How does an antibody grip a surface where charged side chains lie among small hydrophobic patches? Covering the nonpolar parts also takes water away from nearby charges, which then need partners. This is the problem posed by a site of helices and loops on a putative two-component system response regulator from Pseudoxanthomonas.

Target sequence: MSQPLRVLLVEDQADLRELMADALTGLGMQVATAADANSALSLLDADPVVDVLLSDVYMPGQMSGAELAVRVCSKFPEVRVILASGQGRHQLPELPASVEFVQKPYSLAQLIGLLRNRASA

Starting antibody Fv: VH: EVQLVQSGAEVKKPGASVKVSCKASGYTFTRYWMHWVRQAPGQGLEWIGGIRPRYGTTKYRRKFQGRVTMTADTSTSTVYMELSSLRSEDTAVYYCTREELNGIYDFFDYWGQGTLVTVSS VL: DVQVTQSPSSLSASVGDRVTITCRSSQSIFEDLLKLGFSWYLHKPGKAPQLLIYGASNRESGVPDRFSGSGSGTDFTLTISSLQPEDFATYYCLQNLYFPITFGQGTKVEIK

Structure prediction before any mutation:
Amino acid sequence: MSQPLRVLLVEDQADLRELMADALTGLGMQVATAADANSALSLLDADPVVDVLLSDVYMPGQMSGAELAVRVCSKFPEVRVILASGQGRHQLPELPASVEFVQKPYSLAQLIGLLRNRASA
Amino acid sequence: EVQLVQSGAEVKKPGASVKVSCKASGYTFTRYWMHWVRQAPGQGLEWIGGIRPRYGTTKYRRKFQGRVTMTADTSTSTVYMELSSLRSEDTAVYYCTREELNGIYDFFDYWGQGTLVTVSS
Amino acid sequence: DVQVTQSPSSLSASVGDRVTITCRSSQSIFEDLLKLGFSWYLHKPGKAPQLLIYGASNRESGVPDRFSGSGSGTDFTLTISSLQPEDFATYYCLQNLYFPITFGQGTKVEIK
Repeated sequence: MSQPLRVLLVEDQADLRELMADALTGLGMQVATAADANSALSLLDADPVVDVLLSDVYMPGQMSGAELAVRVCSKFPEVRVILASGQGRHQLPELPASVEFVQKPYSLAQLIGLLRNRASA
Repeated sequence: EVQLVQSGAEVKKPGASVKVSCKASGYTFTRYWMHWVRQAPGQGLEWIGGIRPRYGTTKYRRKFQGRVTMTADTSTSTVYMELSSLRSEDTAVYYCTREELNGIYDFFDYWGQGTLVTVSS
Repeated sequence: DVQVTQSPSSLSASVGDRVTITCRSSQSIFEDLLKLGFSWYLHKPGKAPQLLIYGASNRESGVPDRFSGSGSGTDFTLTISSLQPEDFATYYCLQNLYFPITFGQGTKVEIK
């Protein structure tokens, strides 16, 4: 099978961050975590490889998950961006077309299905 | 210390091609965009395009699409810009510059010394 | 594409004058984010451009205090509080959030 999927999980709530990181790690992924957008960007600057960034659309701090998504799509175009929101895609700010999204609440099965999704050759 | 050293001046005929090099040192070459910016006589600064050396991802200004090719050689930490089908209006000083990703900020912090390309009949 | 309009295109000033240069961006989907990729450069003939201000308002190391930047939304300003002889140059703003990266058209500052 392929190399482990390398996930950057951006989640401001420490307990949820740890729980989600443990779940994804248990499924064979390599998981790095960040509590906010600035920490996520610092990791992307320093970490040589991230396959997927997973973040909520709305999180507190200087930069929302939507704003983080715009910047990552622009400056790290090789990184897939998945945003989680309680709202549907049509209710969100205009985002780059490449941004994938999952509507909360979602099951772990939905998230795994999305993470394993590959573009057709 | 970060340094960007460019190849020397070039004189070309219309219709020819030119390949300018930019050798980087003092930082992790593969993690940051390298950009090319030119200034024709009496004109302002013009962004041509950029390359992310880790994956070879390129972005070009539309007016140069089809005439410009940027490549990176990670073994020598060198970026190349090739501009084909040269015209007299391509006479300019060509600069390479590094995009700094300092946490949440984007800017061009280091510049090569410039390479004069003269296109004359 | 994000357009950046810089004004004035040139100005004449005396040593000691206060100089103000403005740039306006055409796009503001995430206004606070735009400033993070907004920077100002000084360019003299025969030299590489020099970074002055990044993130709209942060002075680069070694840049004199007389240079300051500000901006909100789509409007950004570079101010030189007391013009010195070495400040004779062309100044450019740059937005670097979106591709294609775009410079303002430049402001040539000439000494009277």

All structures and binding effects here are computed, not measured. Binder residues are labelled HC (heavy chain) or LC (light chain), and unlabelled residues belong to the target. Numbering is sequential along each chain. Each mutant is built from and compared with the reference, the best design so far.

## Mutant 1: HC 31 and 54

We begin with HC Arg31Tyr + HC Arg54Gly, and the prediction is reduced binding. In the reference, HC Arg31 hydrogen-bonds to the backbone of target Asp45 and Ala46, while HC Arg54 rests against Pro48. The mutant cannot be placed reliably, so its contacts are unknown. Removing two positive charges near an acidic stretch may be costly, but neither mutation is isolated. Both are dropped.

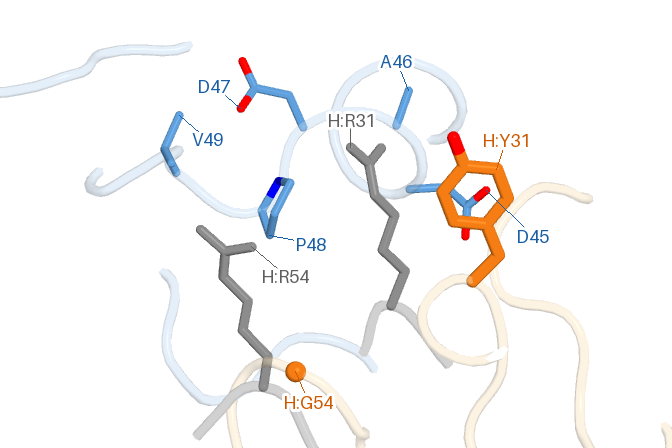
HC Arg31Tyr + HC Arg54Gly near target Asp45 to Val49, with old side chains gray, new ones orange and target residues blue. In every panel, a dashed line is a polar contact in that particular model; only those that persist from model to model count as bonds in the text.

## Mutant 2: HC 101 and 106, LC 30

Built from the reference, HC Leu101Lys + HC Asp106His + LC Phe30Tyr is predicted to be the weaker binder. Originally, HC Leu101 touches target Phe76, HC Asp106 forms a salt bridge with Arg71, and LC Phe30 covers Glu67, Val70 and Pro93. No dependable complex emerges for the mutant. Losing the acidic partner of Arg71 is one possible cause, and the reference stands.

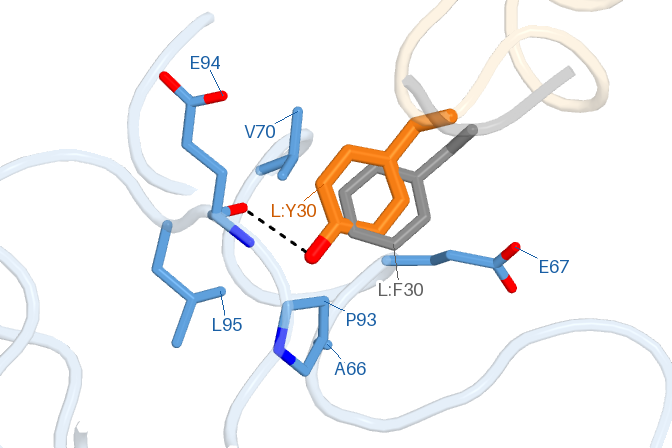
LC Phe30Tyr beside target Glu67, Val70 and Pro93.

## Mutant 3: HC 52, LC 29 and 97

With HC Arg52Tyr + LC Ile29Tyr + LC Leu97Glu, predicted affinity slips. In the reference, HC Arg52 lies against target Phe76 and pairs with Glu78, LC Ile29 grazes Glu94, and the LC Leu97 backbone hydrogen-bonds to Ser74. Tyrosine cannot replace the salt bridge to Glu78, but the mutant's placement is too uncertain to establish a cause. We keep the starting design.

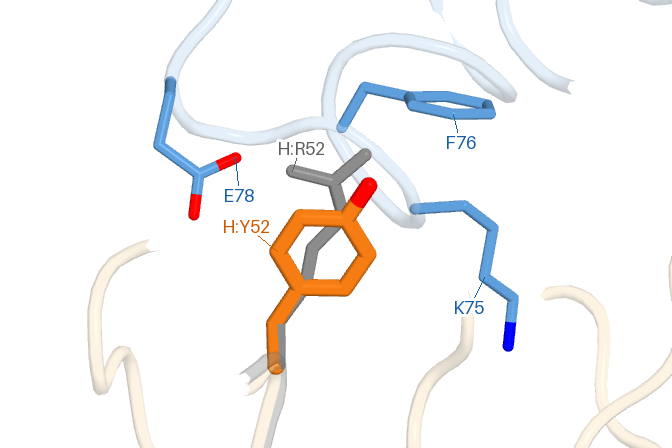
HC Arg52Tyr, laid onto the earlier design's pose, near target Lys75, Phe76 and Glu78.

## Mutant 4: LC 31

LC Glu31Leu appears favorable to binding in the model and enters the reference. Neither side chain at this CDR-L1 position keeps a steady contact with the target, so the contacts do not explain the gain.

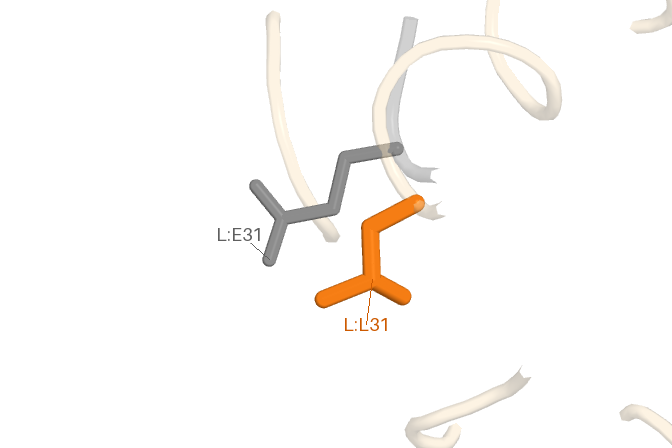
LC Glu31Leu, with no target residue close enough to draw.

## Mutant 5: LC 30

Next comes LC Phe30Tyr alone, and the prediction is enhanced binding. Both rings cover target Ala66, Glu67, Val70 and Pro93. Tyrosine trades contact with Leu95 for Glu94 and hydrogen-bonds to the Glu94 backbone, plausibly anchoring the ring at the patch's polar edge. The mutation is kept, and it suggests that the HC changes caused the loss in mutant 2.

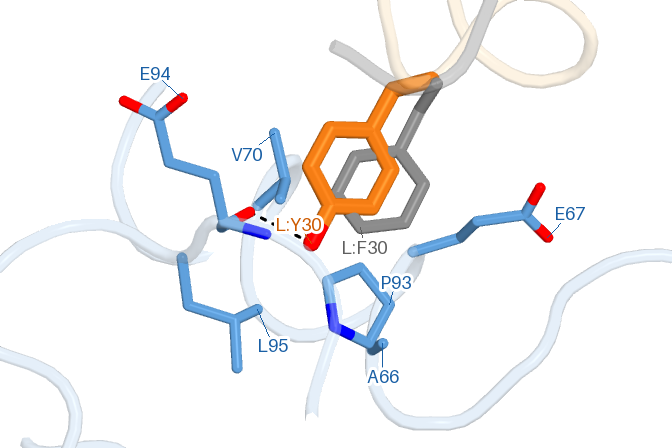
LC Phe30Tyr among target Ala66, Glu67, Val70 and Pro93 to Leu95.

## Mutant 6: LC 99 and 101

The LC Phe99Thr + LC Ile101Tyr mutant is a far weaker predicted binder and is discarded. LC Phe99 in CDR-L3 lies against target Lys75, whereas threonine makes no lasting contact. LC Tyr101 hydrogen-bonds to Lys75, which isoleucine only grazes, but LC Asn96 loses a hydrogen bond to it. That lysine also gains a salt bridge with HC Asp106 and a like-charged neighbor, HC Lys59.

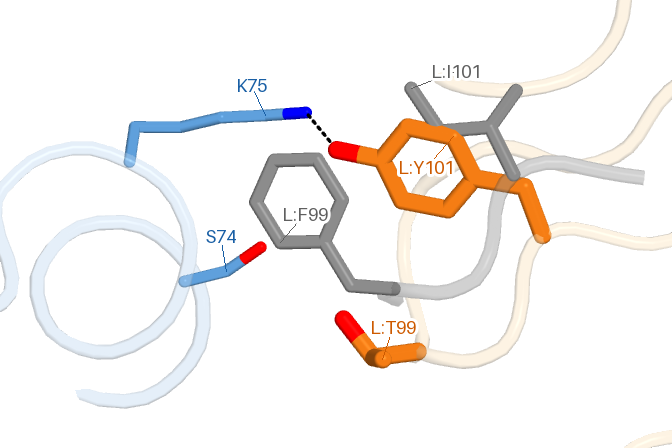
LC Phe99Thr + LC Ile101Tyr near target Ser74 and Lys75.

## Mutant 7: LC 101

Where LC Ile101Tyr is made alone, computed affinity falls, so it too is dropped. The tyrosine hydrogen bond and HC Asp106 salt bridge to target Lys75 appear again, while HC Asp106 again loses its packing against Arg71. The larger ring may disturb its neighbors. The steeper fall in mutant 6 suggests that LC Phe99 matters, perhaps by shielding the lysine's hydrocarbon stem.

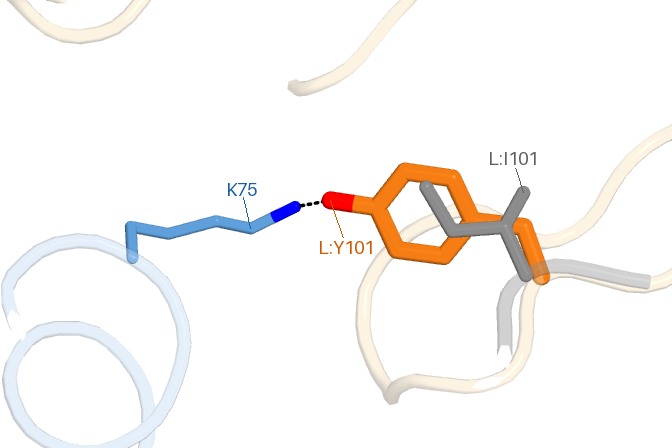
LC Ile101Tyr beside target Lys75.

## Mutant 8: LC 30

LC Tyr30Ala is modelled as strongly unfavorable to binding. Tyrosine spans target Ala66, Glu67, Val70, Pro93 and Glu94, but alanine holds none of them and loses the backbone hydrogen bond. A methyl group is presumably too short to bridge helix and loop. Tyrosine stays.

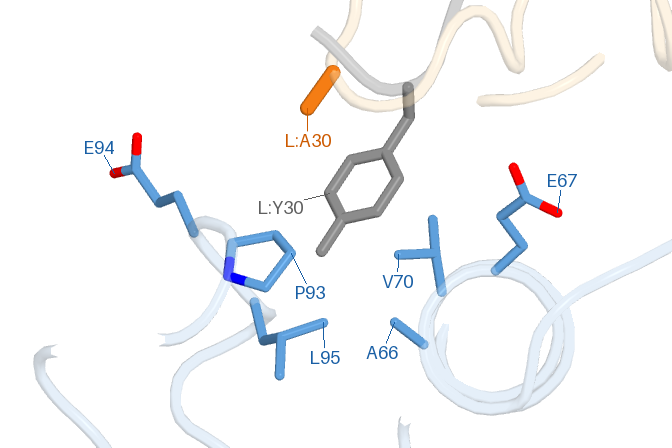
LC Tyr30Ala facing target Glu67, Val70, Pro93 and Glu94.

## Mutant 9: LC 32, 36 and 97

For LC Asp32Glu + LC Leu36Ser + LC Leu97Val, the prediction is enhanced binding, and all three are carried forward. LC Asp32 sits near the like charge of target Glu67; the longer glutamate lies against Gln62, with its backbone hydrogen-bonded to Glu67. LC Ser36 replaces a glancing contact with Met63 by a hydrogen bond to Arg71. LC Val97 loses the backbone bond to Ser74 in this model. Less repulsion and new polar partners could explain the gain, but no single mutation can be credited.

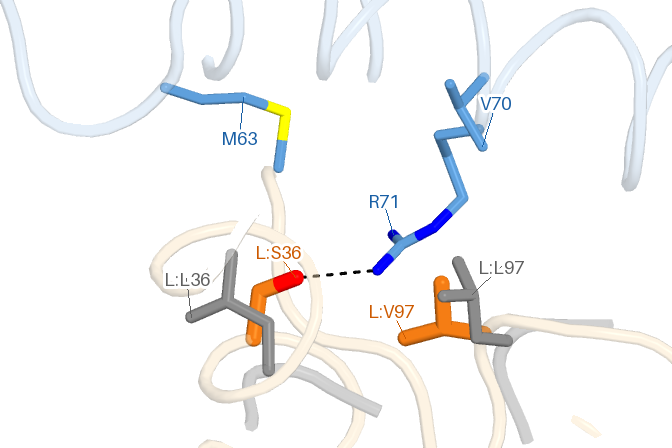
LC Leu36Ser + LC Leu97Val near target Met63, Val70 and Arg71.

## Mutant 10: HC 55

The HC Tyr55Asn mutant is predicted to bind about as well as the reference, which is retained. Tyrosine leans on target Glu78, and asparagine hydrogen-bonds to it instead. The two interactions seem roughly interchangeable at this CDR-H2 position.

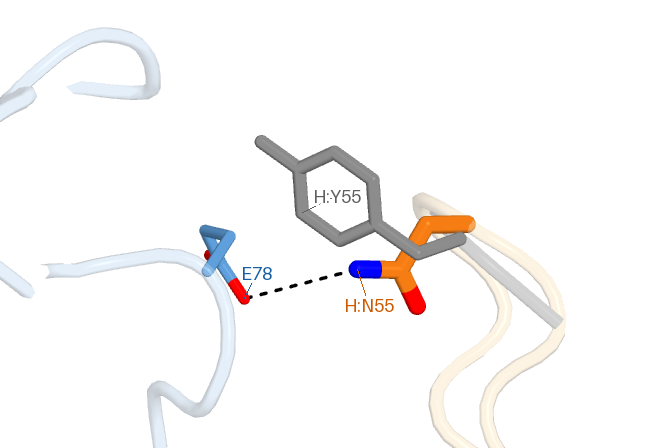
HC Tyr55Asn beside target Glu78.

## Mutant 11: HC 106, LC 29 and 30

With HC Asp106Glu + LC Ile29Val + LC Tyr30Phe, predicted affinity is preserved, and the reference is unchanged. Either acid at HC 106 bridges target Arg71 and Lys75. LC Val29 loses isoleucine's contacts with Pro93 and Glu94. LC Phe30 keeps most of the ring contacts but lacks tyrosine's hydrogen bond, which in the reference now goes to the Pro93 backbone. Unless the mutations offset one another, the hydroxyl matters little in this setting.

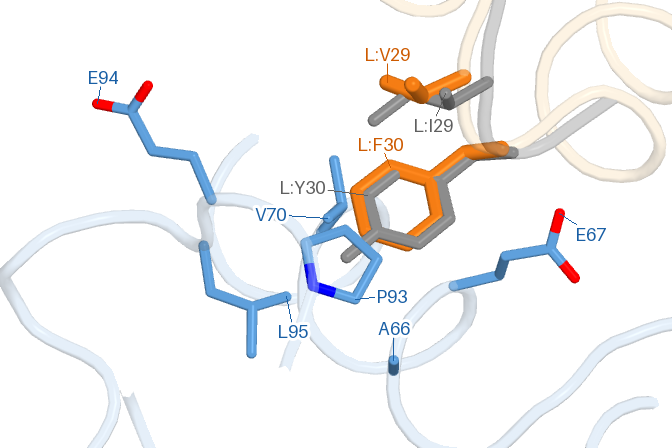
LC Ile29Val + LC Tyr30Phe near target Val70, Pro93 and Glu94.

## Mutant 12: HC 31

HC Arg31Lys seems inconsequential for predicted binding and is not adopted. Arginine forms a salt bridge with target Asp45, hydrogen-bonds to its backbone and touches Ala46 and Asp47. Lysine merely rests against Asp45. Those extra contacts may be worth little so long as the positive charge remains.

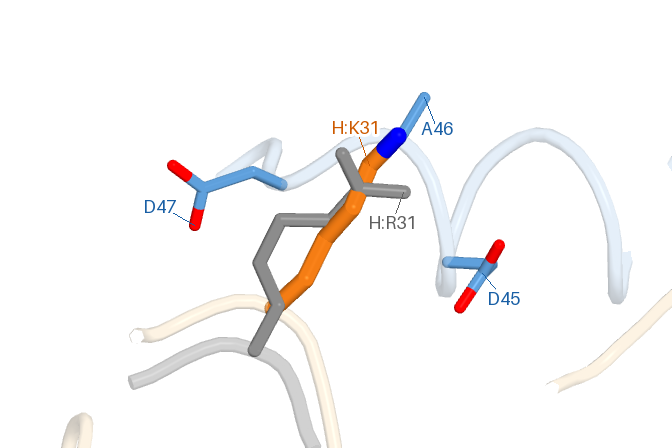
HC Arg31Lys near target Asp45, Ala46 and Asp47.

## Mutant 13: LC 33

Turning to LC Leu33Tyr, the prediction is greatly reduced binding. Leucine fits against target Met63, Glu67, Val70 and Arg71, and its backbone hydrogen-bonds to Glu67. Tyrosine picks up Gln62 but loses Val70, Arg71 and that bond. The long, flat ring probably cannot settle against the helix as the branched side chain does, so leucine stays.

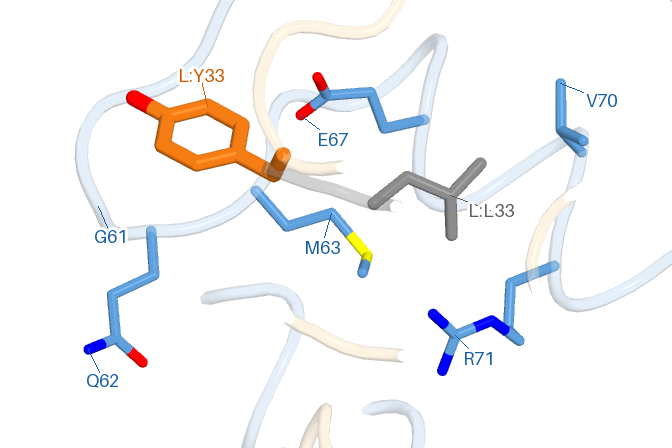
LC Leu33Tyr among target Gln62, Met63, Glu67, Val70 and Arg71.

## Mutant 14: HC 30

Built from the reference, HC Thr30Tyr is computed to be neither stronger nor weaker, and is set aside. Threonine hardly reaches target Asp47, while tyrosine lies against it and hydrogen-bonds to it. However, neighboring HC Arg31 loses its salt bridge to Asp45, which may cancel the benefit.

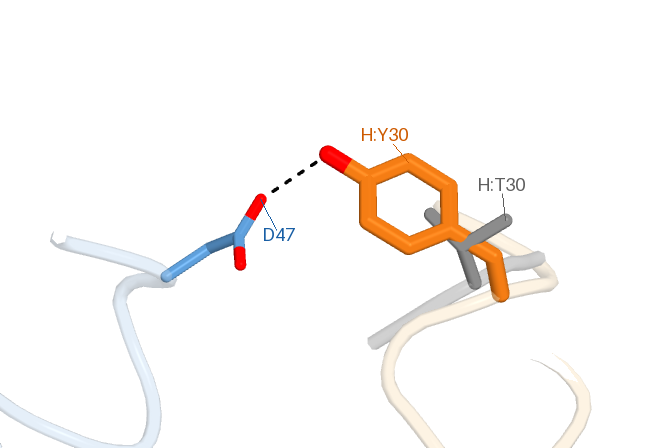
HC Thr30Tyr beside target Asp47.

## Mutant 15: HC 100, LC 29

Where HC Glu100Lys + LC Ile29Lys is made, predicted affinity climbs, and both mutations are kept. HC Glu100 sits close to the like charge of target Asp45, whereas lysine has no steady contact. LC Lys29 gives up isoleucine's packing against Pro93 and Glu94 and only brushes Pro93. Elsewhere, the LC Asn96 backbone gains a hydrogen bond to Lys75. Relief of repulsion is a plausible explanation, although the two mutations are not tested separately.

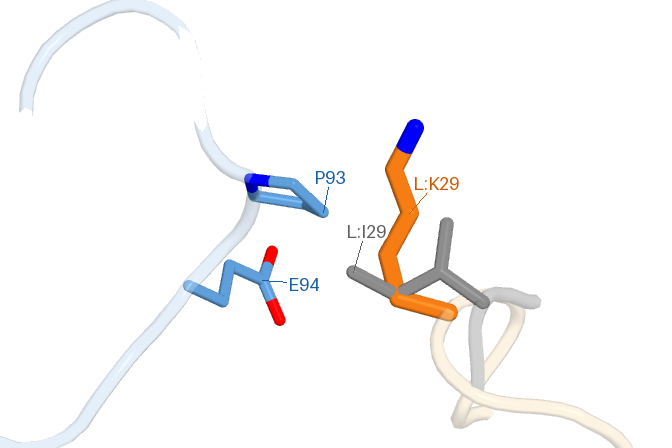
LC Ile29Lys near target Pro93 and Glu94.

## What the target asks of a binder

Mutant 15 is the best design overall and is predicted to bind far better than the start. It carries HC Glu100Lys + LC Ile29Lys + LC Phe30Tyr + LC Glu31Leu + LC Asp32Glu + LC Leu36Ser + LC Leu97Val.

Final sequence: VH: EVQLVQSGAEVKKPGASVKVSCKASGYTFTRYWMHWVRQAPGQGLEWIGGIRPRYGTTKYRRKFQGRVTMTADTSTSTVYMELSSLRSEDTAVYYCTREKLNGIYDFFDYWGQGTLVTVSS VL: DVQVTQSPSSLSASVGDRVTITCRSSQSKYLELLKSGFSWYLHKPGKAPQLLIYGASNRESGVPDRFSGSGSGTDFTLTISSLQPEDFATYYCLQNVYFPITFGQGTKVEIK

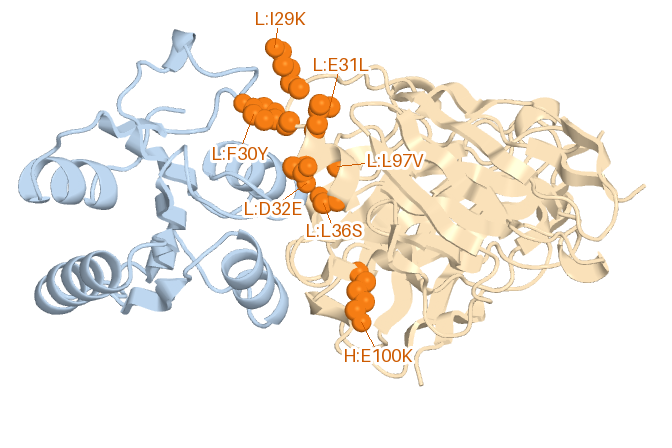
The final complex, with the target pale blue, the binder pale orange and side chains that differ from the start as orange spheres.

The predictions favor an aromatic ring at LC 30, between target Val70 and Pro93, and leucine at LC 33 against the helix. Target Arg71 and Lys75 are best surrounded by partners: an acid at HC 106 for both, LC Ser36 for the arginine, and HC Glu99, HC Trp33, LC Asn96 and LC Phe99 for the lysine. HC Leu101 and HC Ile104 cover nonpolar surface, and HC Arg52 pairs with Glu78, though none of these three is tested alone. HC 30, 31 and 55 tolerate the single substitutions tried, and leucine is preferred to glutamate at LC 31 without an evident contact.

The predictions argue against shrinking LC 30, putting tyrosine at LC 33 or LC 101, and probably removing the LC Phe99 ring. More tentatively, they disfavor binder acids crowding target Asp45 or Glu67. They favor keeping the existing packing over adding a hydrogen bond that disturbs it.